The target is DNA processing protein DprA from Brachybacterium, and the binder is a 65-residue minibinder. Every structure and every binding outcome described here was computed, and none was measured.

Target sequence: MTDQTLTIHGRQVTARGNLDLLVAPGRVLITGSRASTPYGEAVTTSTTEMLTQRGAILIASTAYGIDGTAVRAARPDRTVLVQAAGLNRPYPRGNAHLAHHVQDQGGLLLTVATDPDAGPTRWDLLDAAALRGAIAHHALFVEGAHRSTAYGASLTCPSVWAVPGPLTSAASAFPLRLLREGAQLWTEDPADADLIATANNTTHPYRGEHSDLLNHRRHAA

Starting binder: MKPLNAETFFSFSREIREAIFEAVFKQLEKPEPPNSIIVKVGDRTLRLKRRTTRYGPYKVEELEE

Co-folded model of the target and the binder:
């Protein structure tokens, strides 16, 4: 499998796998805490299954917690992993098998790292999170107690959803804050799932000044 | 002001991208976060405004110093 260099929203990335996933509709990021709870994992699994049954494409990383749970629940051939580490060194080690599975089953791996054998830097973690938000039509945040580089996607994604949780749970703090800031409430409503799974650049809630991710010319080089 | 979309975000240097991230997330930890955030990196000063709708990016402008 040959790695390719692409430019997405002005950011140079290395790609491995099925580039057609980047131009498909229904791209949803599902992300959250690396210290997920049983509640967060259950919601992530049911949500990911609900959306992928509708044809959605999962955007994710292989981080522990919510991200890894989403990857396990999704179809590998309809998964785009946006990594901060080199593609020859999937990170973290405990979830490396998820990256290999997506790669081997016809999904897509992207990385912001320039060295294929390097572990991630903090800068790469921030950029990867922002890129996940940038290529998703919708971003869905399940859990988070404290700030995390994964939440950078909330800066770049045109449509942000958050899962409600108990006011008394530290794991619900970031999603609840997002809801106060105007994020959309995720309750597994089938109409919302249909909206997310059929989203494209002309139907997502925000059609901004973004560069179009549908430029296929770069992947042919 | 222009939206802090992906293209605008990645047009900034790595140092400015990190400073934006940290400034936004520090403000979100506050009980009553301000509507406007000032980010200074070297000689550059940026103003970020919070989202004005349920969906849409932050807005950013560079301030003259």
């Amino acid at each position: 499998m040959t790695d390719q260099t692409l430019t997405i929203h002005g950011r140079q990335v290395t790609a491995r796998g099925n580039l057609d996933l980047l131009v498909a509709p229904g791209r949803v990021l599902i992300t959250g805490s690396r210290a997920s709870t049983p509640y967060g994992e259950a919601v992530t699994t049911s949500t990911t299954e609900m959306l992928t049954q509708r044809g959605a494409i999962l955007i994710a990383s292989t981080a522990y917690g919510i991200d890894g749970t989403a990857v396990r629940a999704a179809r590998p051939d309809r998964t785009v992993l946006v990594q901060a580490a080199g593609l020859n060194r999937p990170y973290p080690r405990g979830n490396a098998h998820l990256a290999h599975h997506v790669q081997d089953q016809g999904g897509l791996l992207l990385t912001v790292a320039t060295d294929p054998d390097a572990g991630p830097t903090r800068w790469d973690l921030l950029d990867a999170a922002a890129l996940r938000g940038a290529i998703a039509h919708h971003a869905l945040f399940v859990e988070g107690a404290h700030r995390s580089t994964a939440y950078g996607a909330s800066l770049t994604c045109p449509s942000v959803w958050a899962v409600p949780g108990p006011l008394t749970s530290a794991a619900s703090a970031f999603p609840l804050r997002l809801l106060r800031e105007g994020a959309q409430l995720w309750t597994e409503d089938p109409a919302d799932a249909d909206l997310i799974a059929t989203a494209n650049n002309t139907t997502h809630p925000y059609r901004g000044e973004h560069s179009d991710l549908l430029n296929h010319r770069r992947h042919a080089a | 002001m222009k939206p802090l979309n992906a293209e605008t975000f990645f047009s900034f240097s790595r140092e400015i991208r990190e400073a934006i991230f940290e400034a936004v997330f520090k403000q979100l930890e506050k009980p009553e976060p301000p509507n406007s955030i000032i980010v200074k990196v070297g000689d550059r000063t940026l103003r970020l405004k919070r989202r004005t709708t349920r969906y849409g990016p932050y807005k950013v402008e560079e301030l003259e110093e």

## Round 1: positions 5, 7, 54 and 57

The edits were Asn5→Arg, Glu7→Gln, Arg54→Thr and Pro57→Ile. The variant scored far below the starting design, which remained the running best. In that design all four residues sat at the edge of the interface: Asn5 and Glu7 near target His210, Arg54 near Gly182 and Ala183, and Pro57 near Leu155. The model settled on no reliable pose for the variant, so its contacts can't explain the loss or assign it to one edit.

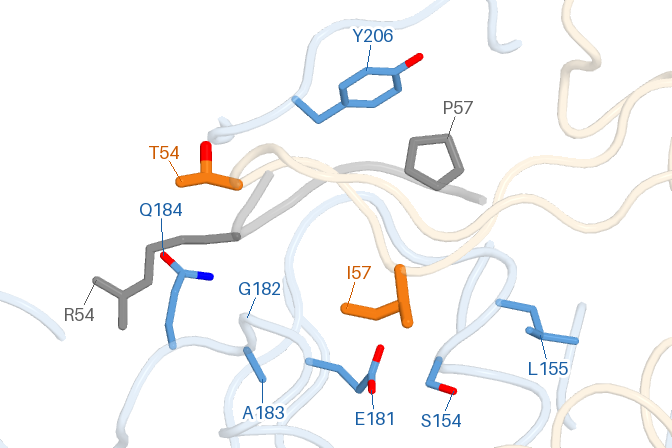
Close-up of Pro57→Ile and Arg54→Thr, with the old side chains gray, the new ones orange and target residues, including Leu155, Gly182 and Ala183, blue. Only one of the repeated predictions is pictured each time, with dashes for its possible hydrogen bonds; only those that persist from model to model count as bonds in the text.

## Round 2: positions 14, 21 and 58

This round combined Arg14→Lys, Phe21→Ile and Tyr58→Asn. It came out behind in the prediction, and the running best stood. On helix 2, Phe21 had packed against target Leu126, Ser148, Thr149, Gly152 and Leu155; Ile21 packed only on Tyr151. Asn58, on strand 3, lost most of Tyr58's contact with Leu155, while Lys14 still packed on Trp123. A likely reason is the loss of aromatic surface at 21 and 58, though the edits were not separated.

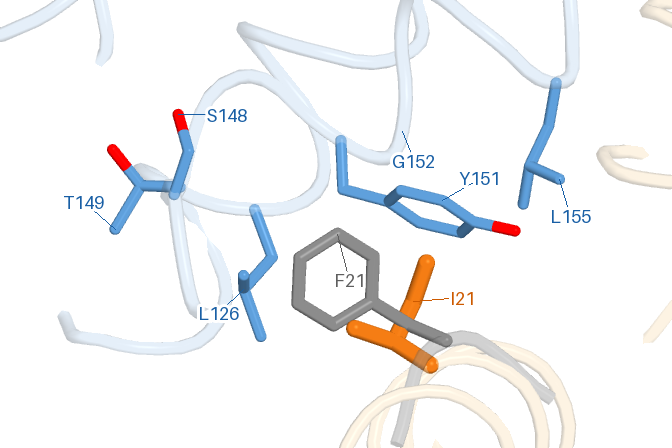
Close-up of Phe21→Ile beside target Leu126, Ser148, Thr149, Tyr151, Gly152 and Leu155.

## Round 3: positions 7, 33, 52 and 53

Here the edits were Glu7→Asp, Pro33→Arg, Thr52→Pro and Thr53→Arg. The modelled interface improved, and all four were carried forward in a new running best. Asp7, on helix 1, hydrogen-bonded to target His9. In the loops, Arg33 formed a salt bridge with Glu181, and Arg53 packed on Glu181 and Gly182 while its side chain hydrogen-bonded to the backbone of Ser154. Pro52 made no lasting contact, as Thr52 had not. The gain plausibly came from placing positive charge near Glu181, but no single edit can claim it.

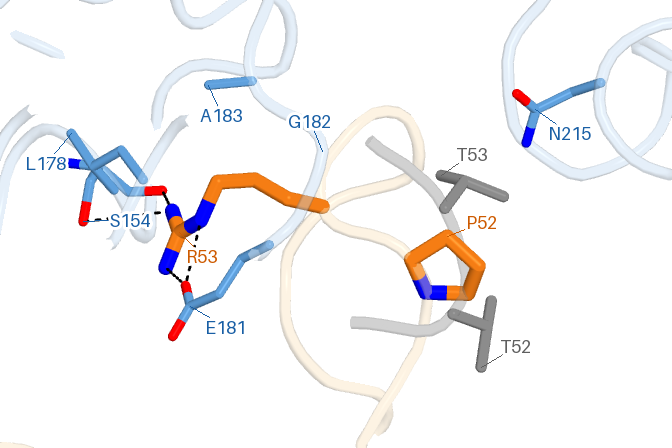
Close-up of Thr53→Arg and Thr52→Pro near target Ser154, Glu181 and Gly182, with the old binder laid onto the new pose.

## Round 4: positions 27, 33, 35 and 55

The set was Gln27→Glu, Arg33→Pro, Asn35→Pro and Tyr55→Phe. Predicted binding was much weaker, so the running best was kept. Pro33 lost the salt bridge with target Glu181. Position 27, on helix 2, stayed at the fringe near Arg177, and loop positions 35 and 55 made no steady contact before or after. The whole pose also shifted, so the lost charge pair may be only part of the story.

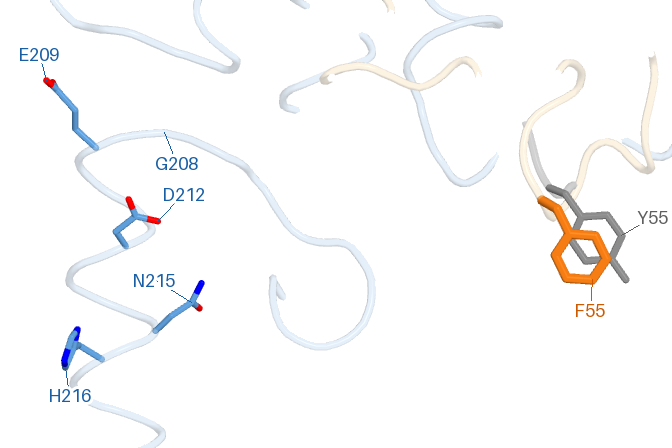
Close-up of Tyr55→Phe, with target Gly208, Glu209, Asp212, Asn215 and His216 drawn.

## Round 5: positions 25, 51 and 55

Phe25→Asp, Arg51→Asn and Tyr55→Asn were tried together. The variant fell far behind in the prediction and was not adopted. On helix 2, Phe25 had packed on target Arg147 and Tyr151; Asp25 kept Arg147, now with a salt bridge, but lost Tyr151. In the loops, Asn55 gained a backbone-to-backbone hydrogen bond with Glu181 and packed on Gly182, while position 51 touched nothing steadily. These contacts don't account for so large a loss.

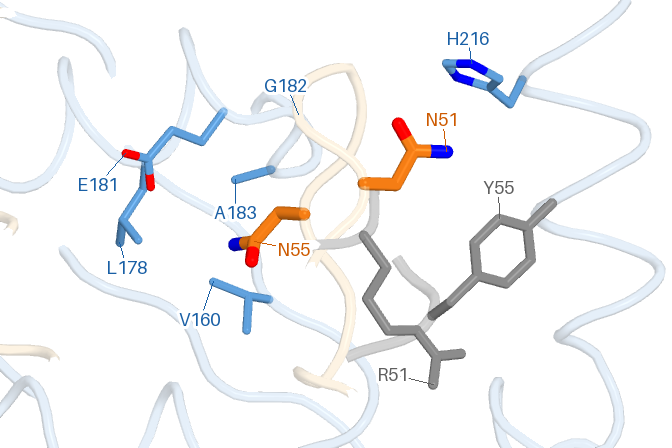
Close-up of Tyr55→Asn and Arg51→Asn near target Glu181 and Gly182, with the old binder laid onto the new pose.

## Round 6: positions 7, 10 and 22

The edits were Asp7→Phe, Phe10→Tyr and Glu22→Gly. The modelled interface deteriorated, leaving the running best in place. On helix 1, Phe7 packed on target His9 but gave up Asp7's hydrogen bond to it. Tyr10 hydrogen-bonded to the backbone of Leu131, yet no longer packed on Ala130 or Leu131. On helix 2, Gly22 lost Glu22's salt bridge with Arg122, and the unedited Arg17 lost its own with Asp127. The loss of charge pairs is a reasonable, unproven explanation.

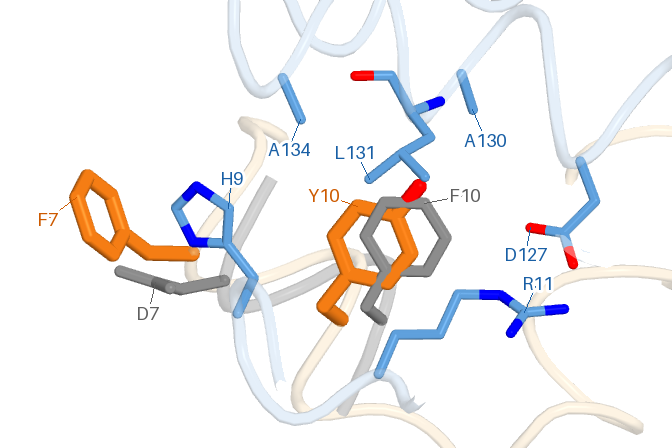
Close-up of Phe10→Tyr and Asp7→Phe around target His9, Arg11, Ala130 and Leu131.

## Round 7: positions 21, 25 and 56

This round made Phe21→Tyr, Phe25→Gly and Gly56→Pro. The variant scored above the running best and replaced it, carrying all three edits forward. Tyr21 packed on target Trp123, Leu126, Asp127 and Leu155, and its side chain hydrogen-bonded to Asp127 and to the backbones of Leu126 and Asp127. Gly25 gave up most of Phe25's packing on Arg147 and Tyr151, while loop residue Pro56 newly packed on Thr156 and Pro158. Tyrosine's hydroxyl, which phenylalanine lacks, probably helped, but the edits came as a set.

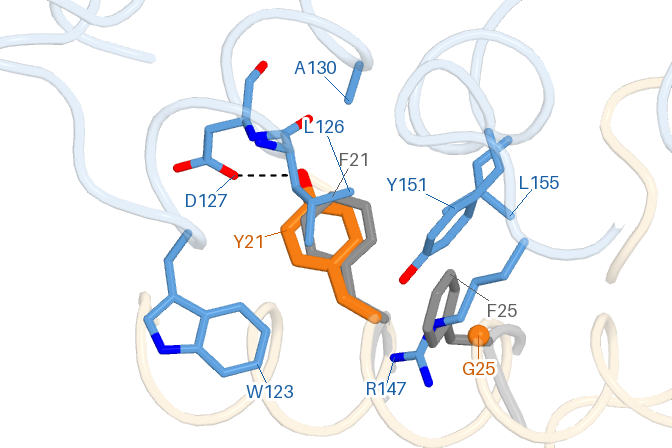
Close-up of Phe21→Tyr and Phe25→Gly, with target Trp123, Leu126, Asp127, Arg147, Tyr151 and Leu155 drawn.

## Round 8: positions 14, 18, 28 and 53

Next came Arg14→Asn, Glu18→Lys, Leu28→Trp and Arg53→Lys. Predicted binding was weaker, and the running best held. On helix 2, Asn14 lost Arg14's salt bridge with target Asp124. Lys18 still packed on Trp123, and Trp28 exchanged Tyr151 for Leu178 while keeping Phe174 and Arg177. Lys53 preserved Arg53's listed contacts. The missing charge pair at 14 is the clearest change, though not a proven cause.

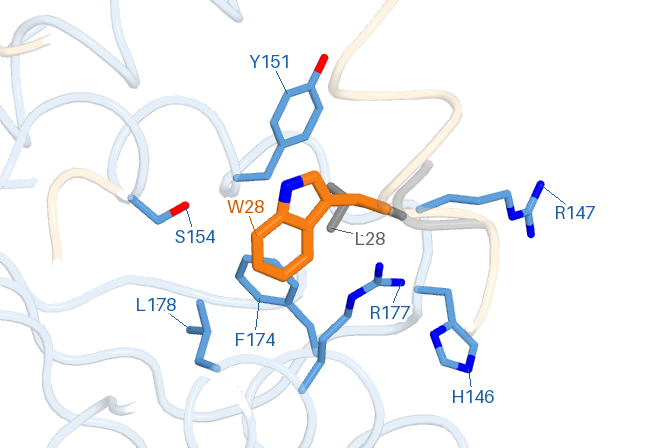
Close-up of Leu28→Trp near target Tyr151, Phe174, Arg177 and Leu178.

## Round 9: positions 10, 22, 29 and 56

The edits were Phe10→Ala, Glu22→Lys, Glu29→Gln and Pro56→Ala. The result was a large predicted loss, and none was kept. Ala10 held on to target His9 but lost Arg11, Ala130 and Leu131. On helix 2, Lys22 lost salt bridges with Arg122 and Arg147, and Gln29 lost another with Arg147. Ala56 dropped the packing on Thr156 and Pro158. Less hydrophobic surface and fewer acids facing arginines would fit the loss, but their shares are unknown.

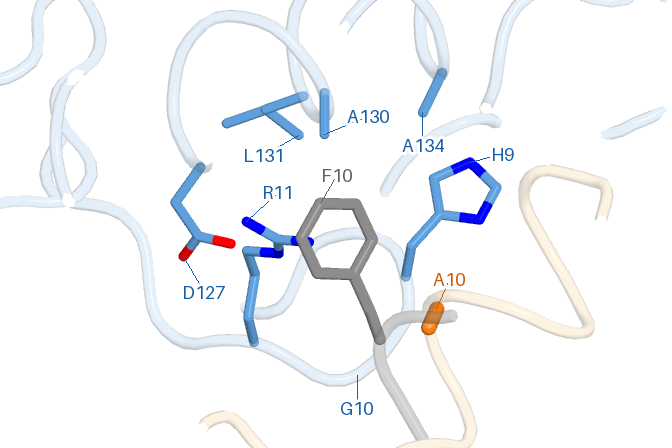
Close-up of Phe10→Ala beside target His9, Arg11, Ala130 and Leu131.

## Round 10: positions 26, 33, 55 and 64

Lys26→Glu, Arg33→Pro, Tyr55→Phe and Glu64→Ser were combined. The prediction came out level, so the running best was retained. Pro33 lost packing on target Arg180 and Glu181 and a hydrogen bond to Arg180's backbone. Phe55 lost one to the backbone of Leu178, but kept Tyr55's packing on Pro158, Val160, Leu178, Gly182 and Ala183. Positions 26 and 64 contributed little before or after. Phenylalanine's retained aromatic surface may have helped offset the losses.

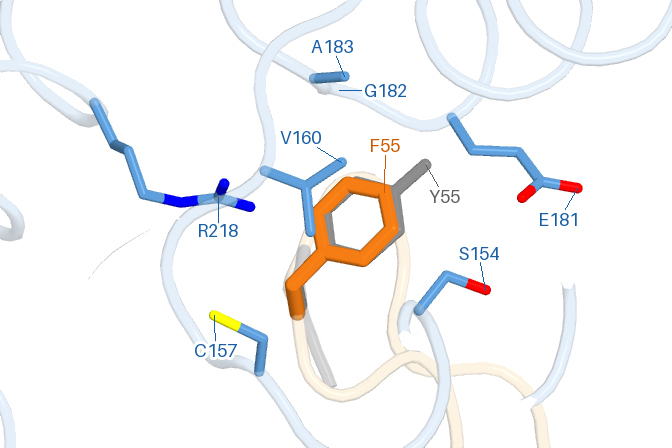
Close-up of Tyr55→Phe among target residues including Val160, Glu181, Gly182 and Ala183.

## Round 11: positions 14, 18, 25 and 32

This set was Arg14→Asn, Glu18→Ile, Gly25→Tyr and Glu32→Asp. It came out behind, and the running best was unchanged. Asn14 again lost the salt bridge with target Asp124. Ile18 still packed on Trp123, and Tyr25 gained packing on Arg147 and Tyr151. In the loop, Asp32 lost the backbone hydrogen bond to Arg177, while the unedited Glu22 lost its salt bridge with Arg147. The added aromatic contact evidently did not make up for the other changes.

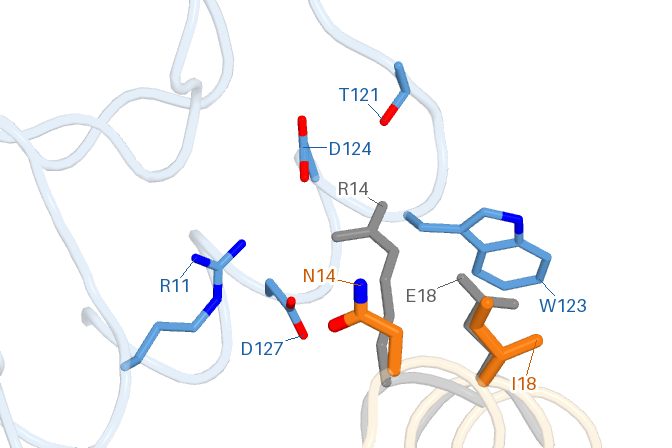
Close-up of Arg14→Asn and Glu18→Ile near target Arg11, Trp123, Asp124 and Asp127.

## Round 12: positions 6, 24, 50 and 55

The edits were Ala6→Arg, Val24→Ala, Arg50→Lys and Tyr55→Leu. Predicted binding was essentially unchanged, and the running best stayed. On helix 1, Arg6 kept target His9 and Ala134, added packing on Thr156 and Pro158, and hydrogen-bonded to Ala136's backbone. Ala24 lost most of Val24's packing on Tyr151 and Leu155. Leu55 kept Val160, Leu178 and Ala183 but lost the hydrogen bond to Leu178's backbone. Lys50, on strand 2, left Glu181's vicinity. Gains and losses may have balanced.

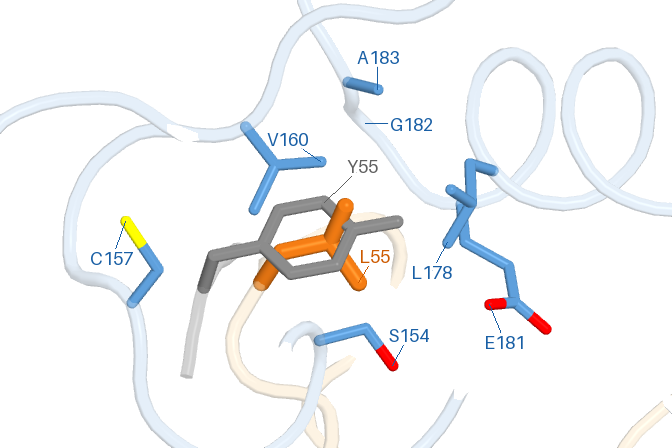
Close-up of Tyr55→Leu near target Val160, Leu178, Glu181 and Ala183.

## Round 13: positions 24, 28 and 55

Val24→Ile, Leu28→Phe and Tyr55→Arg made up this round. The variant scored below the running best, which was kept. On helix 2, Ile24 lost target Tyr151 but held Leu155, and Phe28 kept its packing but lost the backbone hydrogen bond to Arg177. Arg55 hydrogen-bonded to the backbones of Ser154 and Cys157 but no longer packed on Leu178, Gly182 or Ala183. A charged side chain probably suited that largely nonpolar patch less well, though the other edits may have contributed.

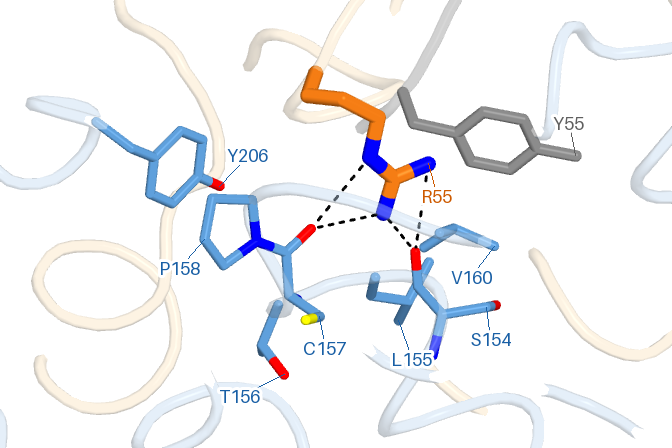
Close-up of Tyr55→Arg near target Ser154, Cys157, Pro158 and Val160.

## Round 14: positions 6, 18 and 29

The edits were Ala6→Leu, Glu18→Leu and Glu29→Lys. The modelled interface deteriorated greatly, so the running best survived. Leu6 kept target His9 and Ala134 and added Ile8, and Leu18 still packed on Trp123. Lys29, however, replaced a salt bridge with Arg147 by a like-charged neighbor. That repulsion is a plausible contributor, but the edits were not isolated.

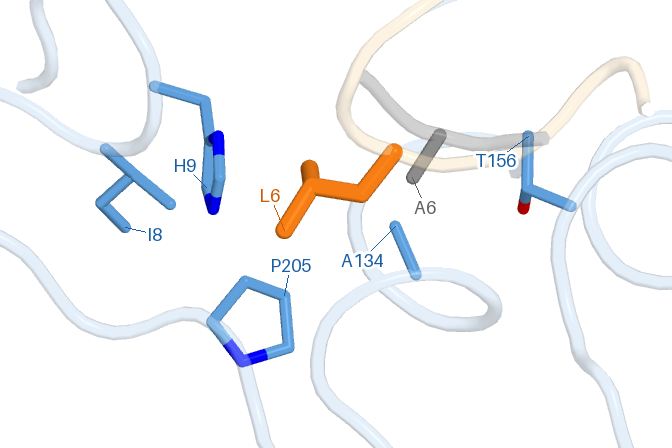
Close-up of Ala6→Leu beside target Ile8, His9 and Ala134.

## Round 15: positions 9, 18, 26 and 33

Here Phe9→Leu, Glu18→Lys, Lys26→Glu and Arg33→Pro were tested. The prediction showed no real change, and the running best remained. On helix 1, Leu9 loosened Phe9's packing on target Ala130. Lys18 kept Trp123, Glu26 stayed peripheral near Arg147, and Pro33 lost its contacts with Arg180 and Glu181. Tyr21, though unedited, lost its hydrogen bonds to the backbones of Leu126 and Asp127. The contacts don't show clearly what made up for these losses.

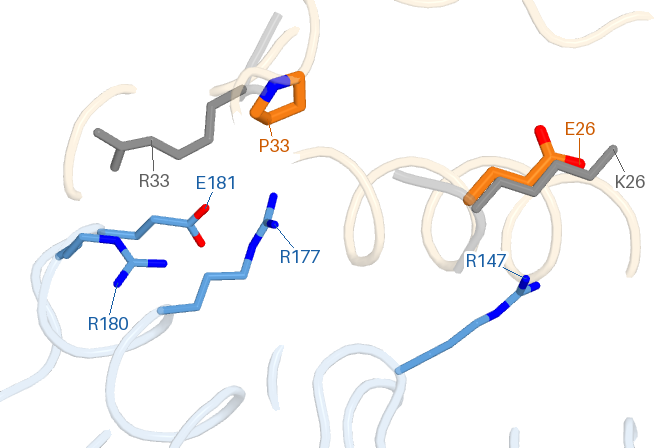
Close-up of Arg33→Pro and Lys26→Glu, with target Arg147, Arg177, Arg180 and Glu181 drawn.

## Round 16: positions 6, 28, 53 and 57

The edits were Ala6→Ser, Leu28→Phe, Arg53→His and Pro57→Gln. The variant scored far below the running best and was set aside. Ser6 gained a hydrogen bond to the backbone of target Thr156, and Phe28 added contacts with His146. But His53 lost packing on Glu181 and the hydrogen bond to Arg180's backbone, while Gln57 exchanged packing on Leu155 for a hydrogen bond to Glu181. Losing arginine's reach at 53 and nonpolar contact at 57 may have mattered.

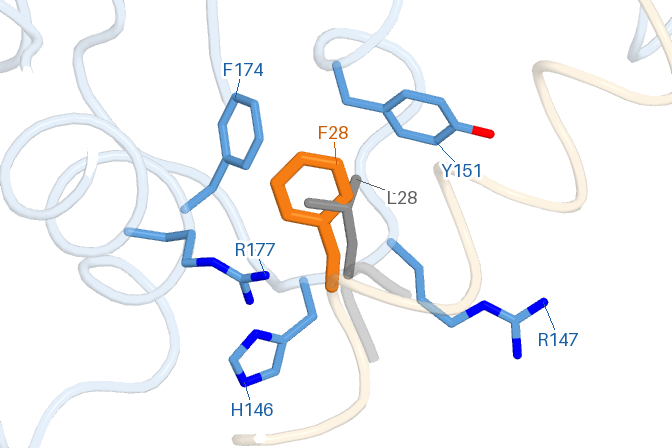
Close-up of Leu28→Phe near target His146, Tyr151, Phe174 and Arg177.

## The overall best

The overall best was the design adopted in Round 7, predicted to be far better than the start. It carried Glu7→Asp, Phe21→Tyr, Phe25→Gly, Pro33→Arg, Thr52→Pro, Thr53→Arg and Gly56→Pro.

Final binder: MKPLNADTFFSFSREIREAIYEAVGKQLEKPERPNSIIVKVGDRTLRLKRRPRRYPPYKVEELEE

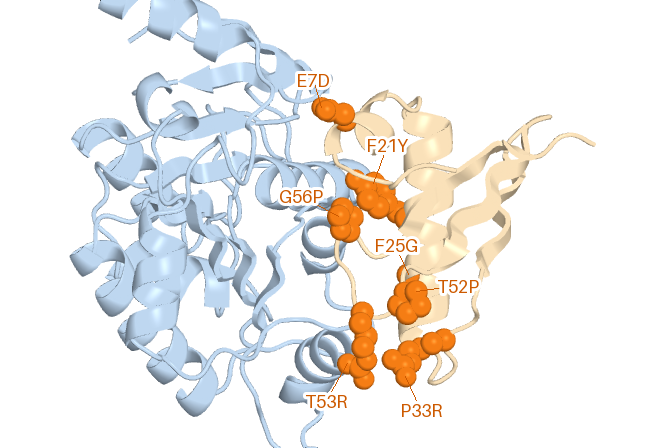
The whole final complex, with the target pale blue, the binder pale orange and the side chains that differ from the start shown as orange spheres.

## What this target wants from a binder

The predictions favored a nonpolar core with matched charges around it. On helix 1, Phe10 covered target Arg11, Ala130 and Leu131, and both sets that replaced it lost ground. On helix 2, position 21 favored an aromatic residue that can also hydrogen-bond: the set with tyrosine gained, and the one with isoleucine lost. Leu28 was best left alone, since every set with a larger aromatic there fell behind.

Target Arg122 and Arg147 called for acids. Glu22 and Glu29 supplied them, and every set that removed either one scored lower. Arg14 faced Asp124, and both sets with asparagine there did worse. At 53, arginine arrived with a gain, while sets with lysine or histidine lost, even though lysine kept the same listed contacts.

In the loops, Pro56 and Pro57 offered nonpolar packing, and sets that altered either from proline lost heavily. Position 55 favored a nonpolar or aromatic side chain: phenylalanine and leucine each appeared in a set that held level, although phenylalanine also appeared in one that lost badly.

Some positions looked more forgiving. Arg33→Pro twice appeared in level sets, and Glu18→Lys once, so neither original residue seemed essential. The advice is to avoid placing positive charge against Arg122 and Arg147, trimming Phe10, or assuming that an extra contact means a better design. Because the edits came in groups, these are leanings to test one at a time, not settled rules.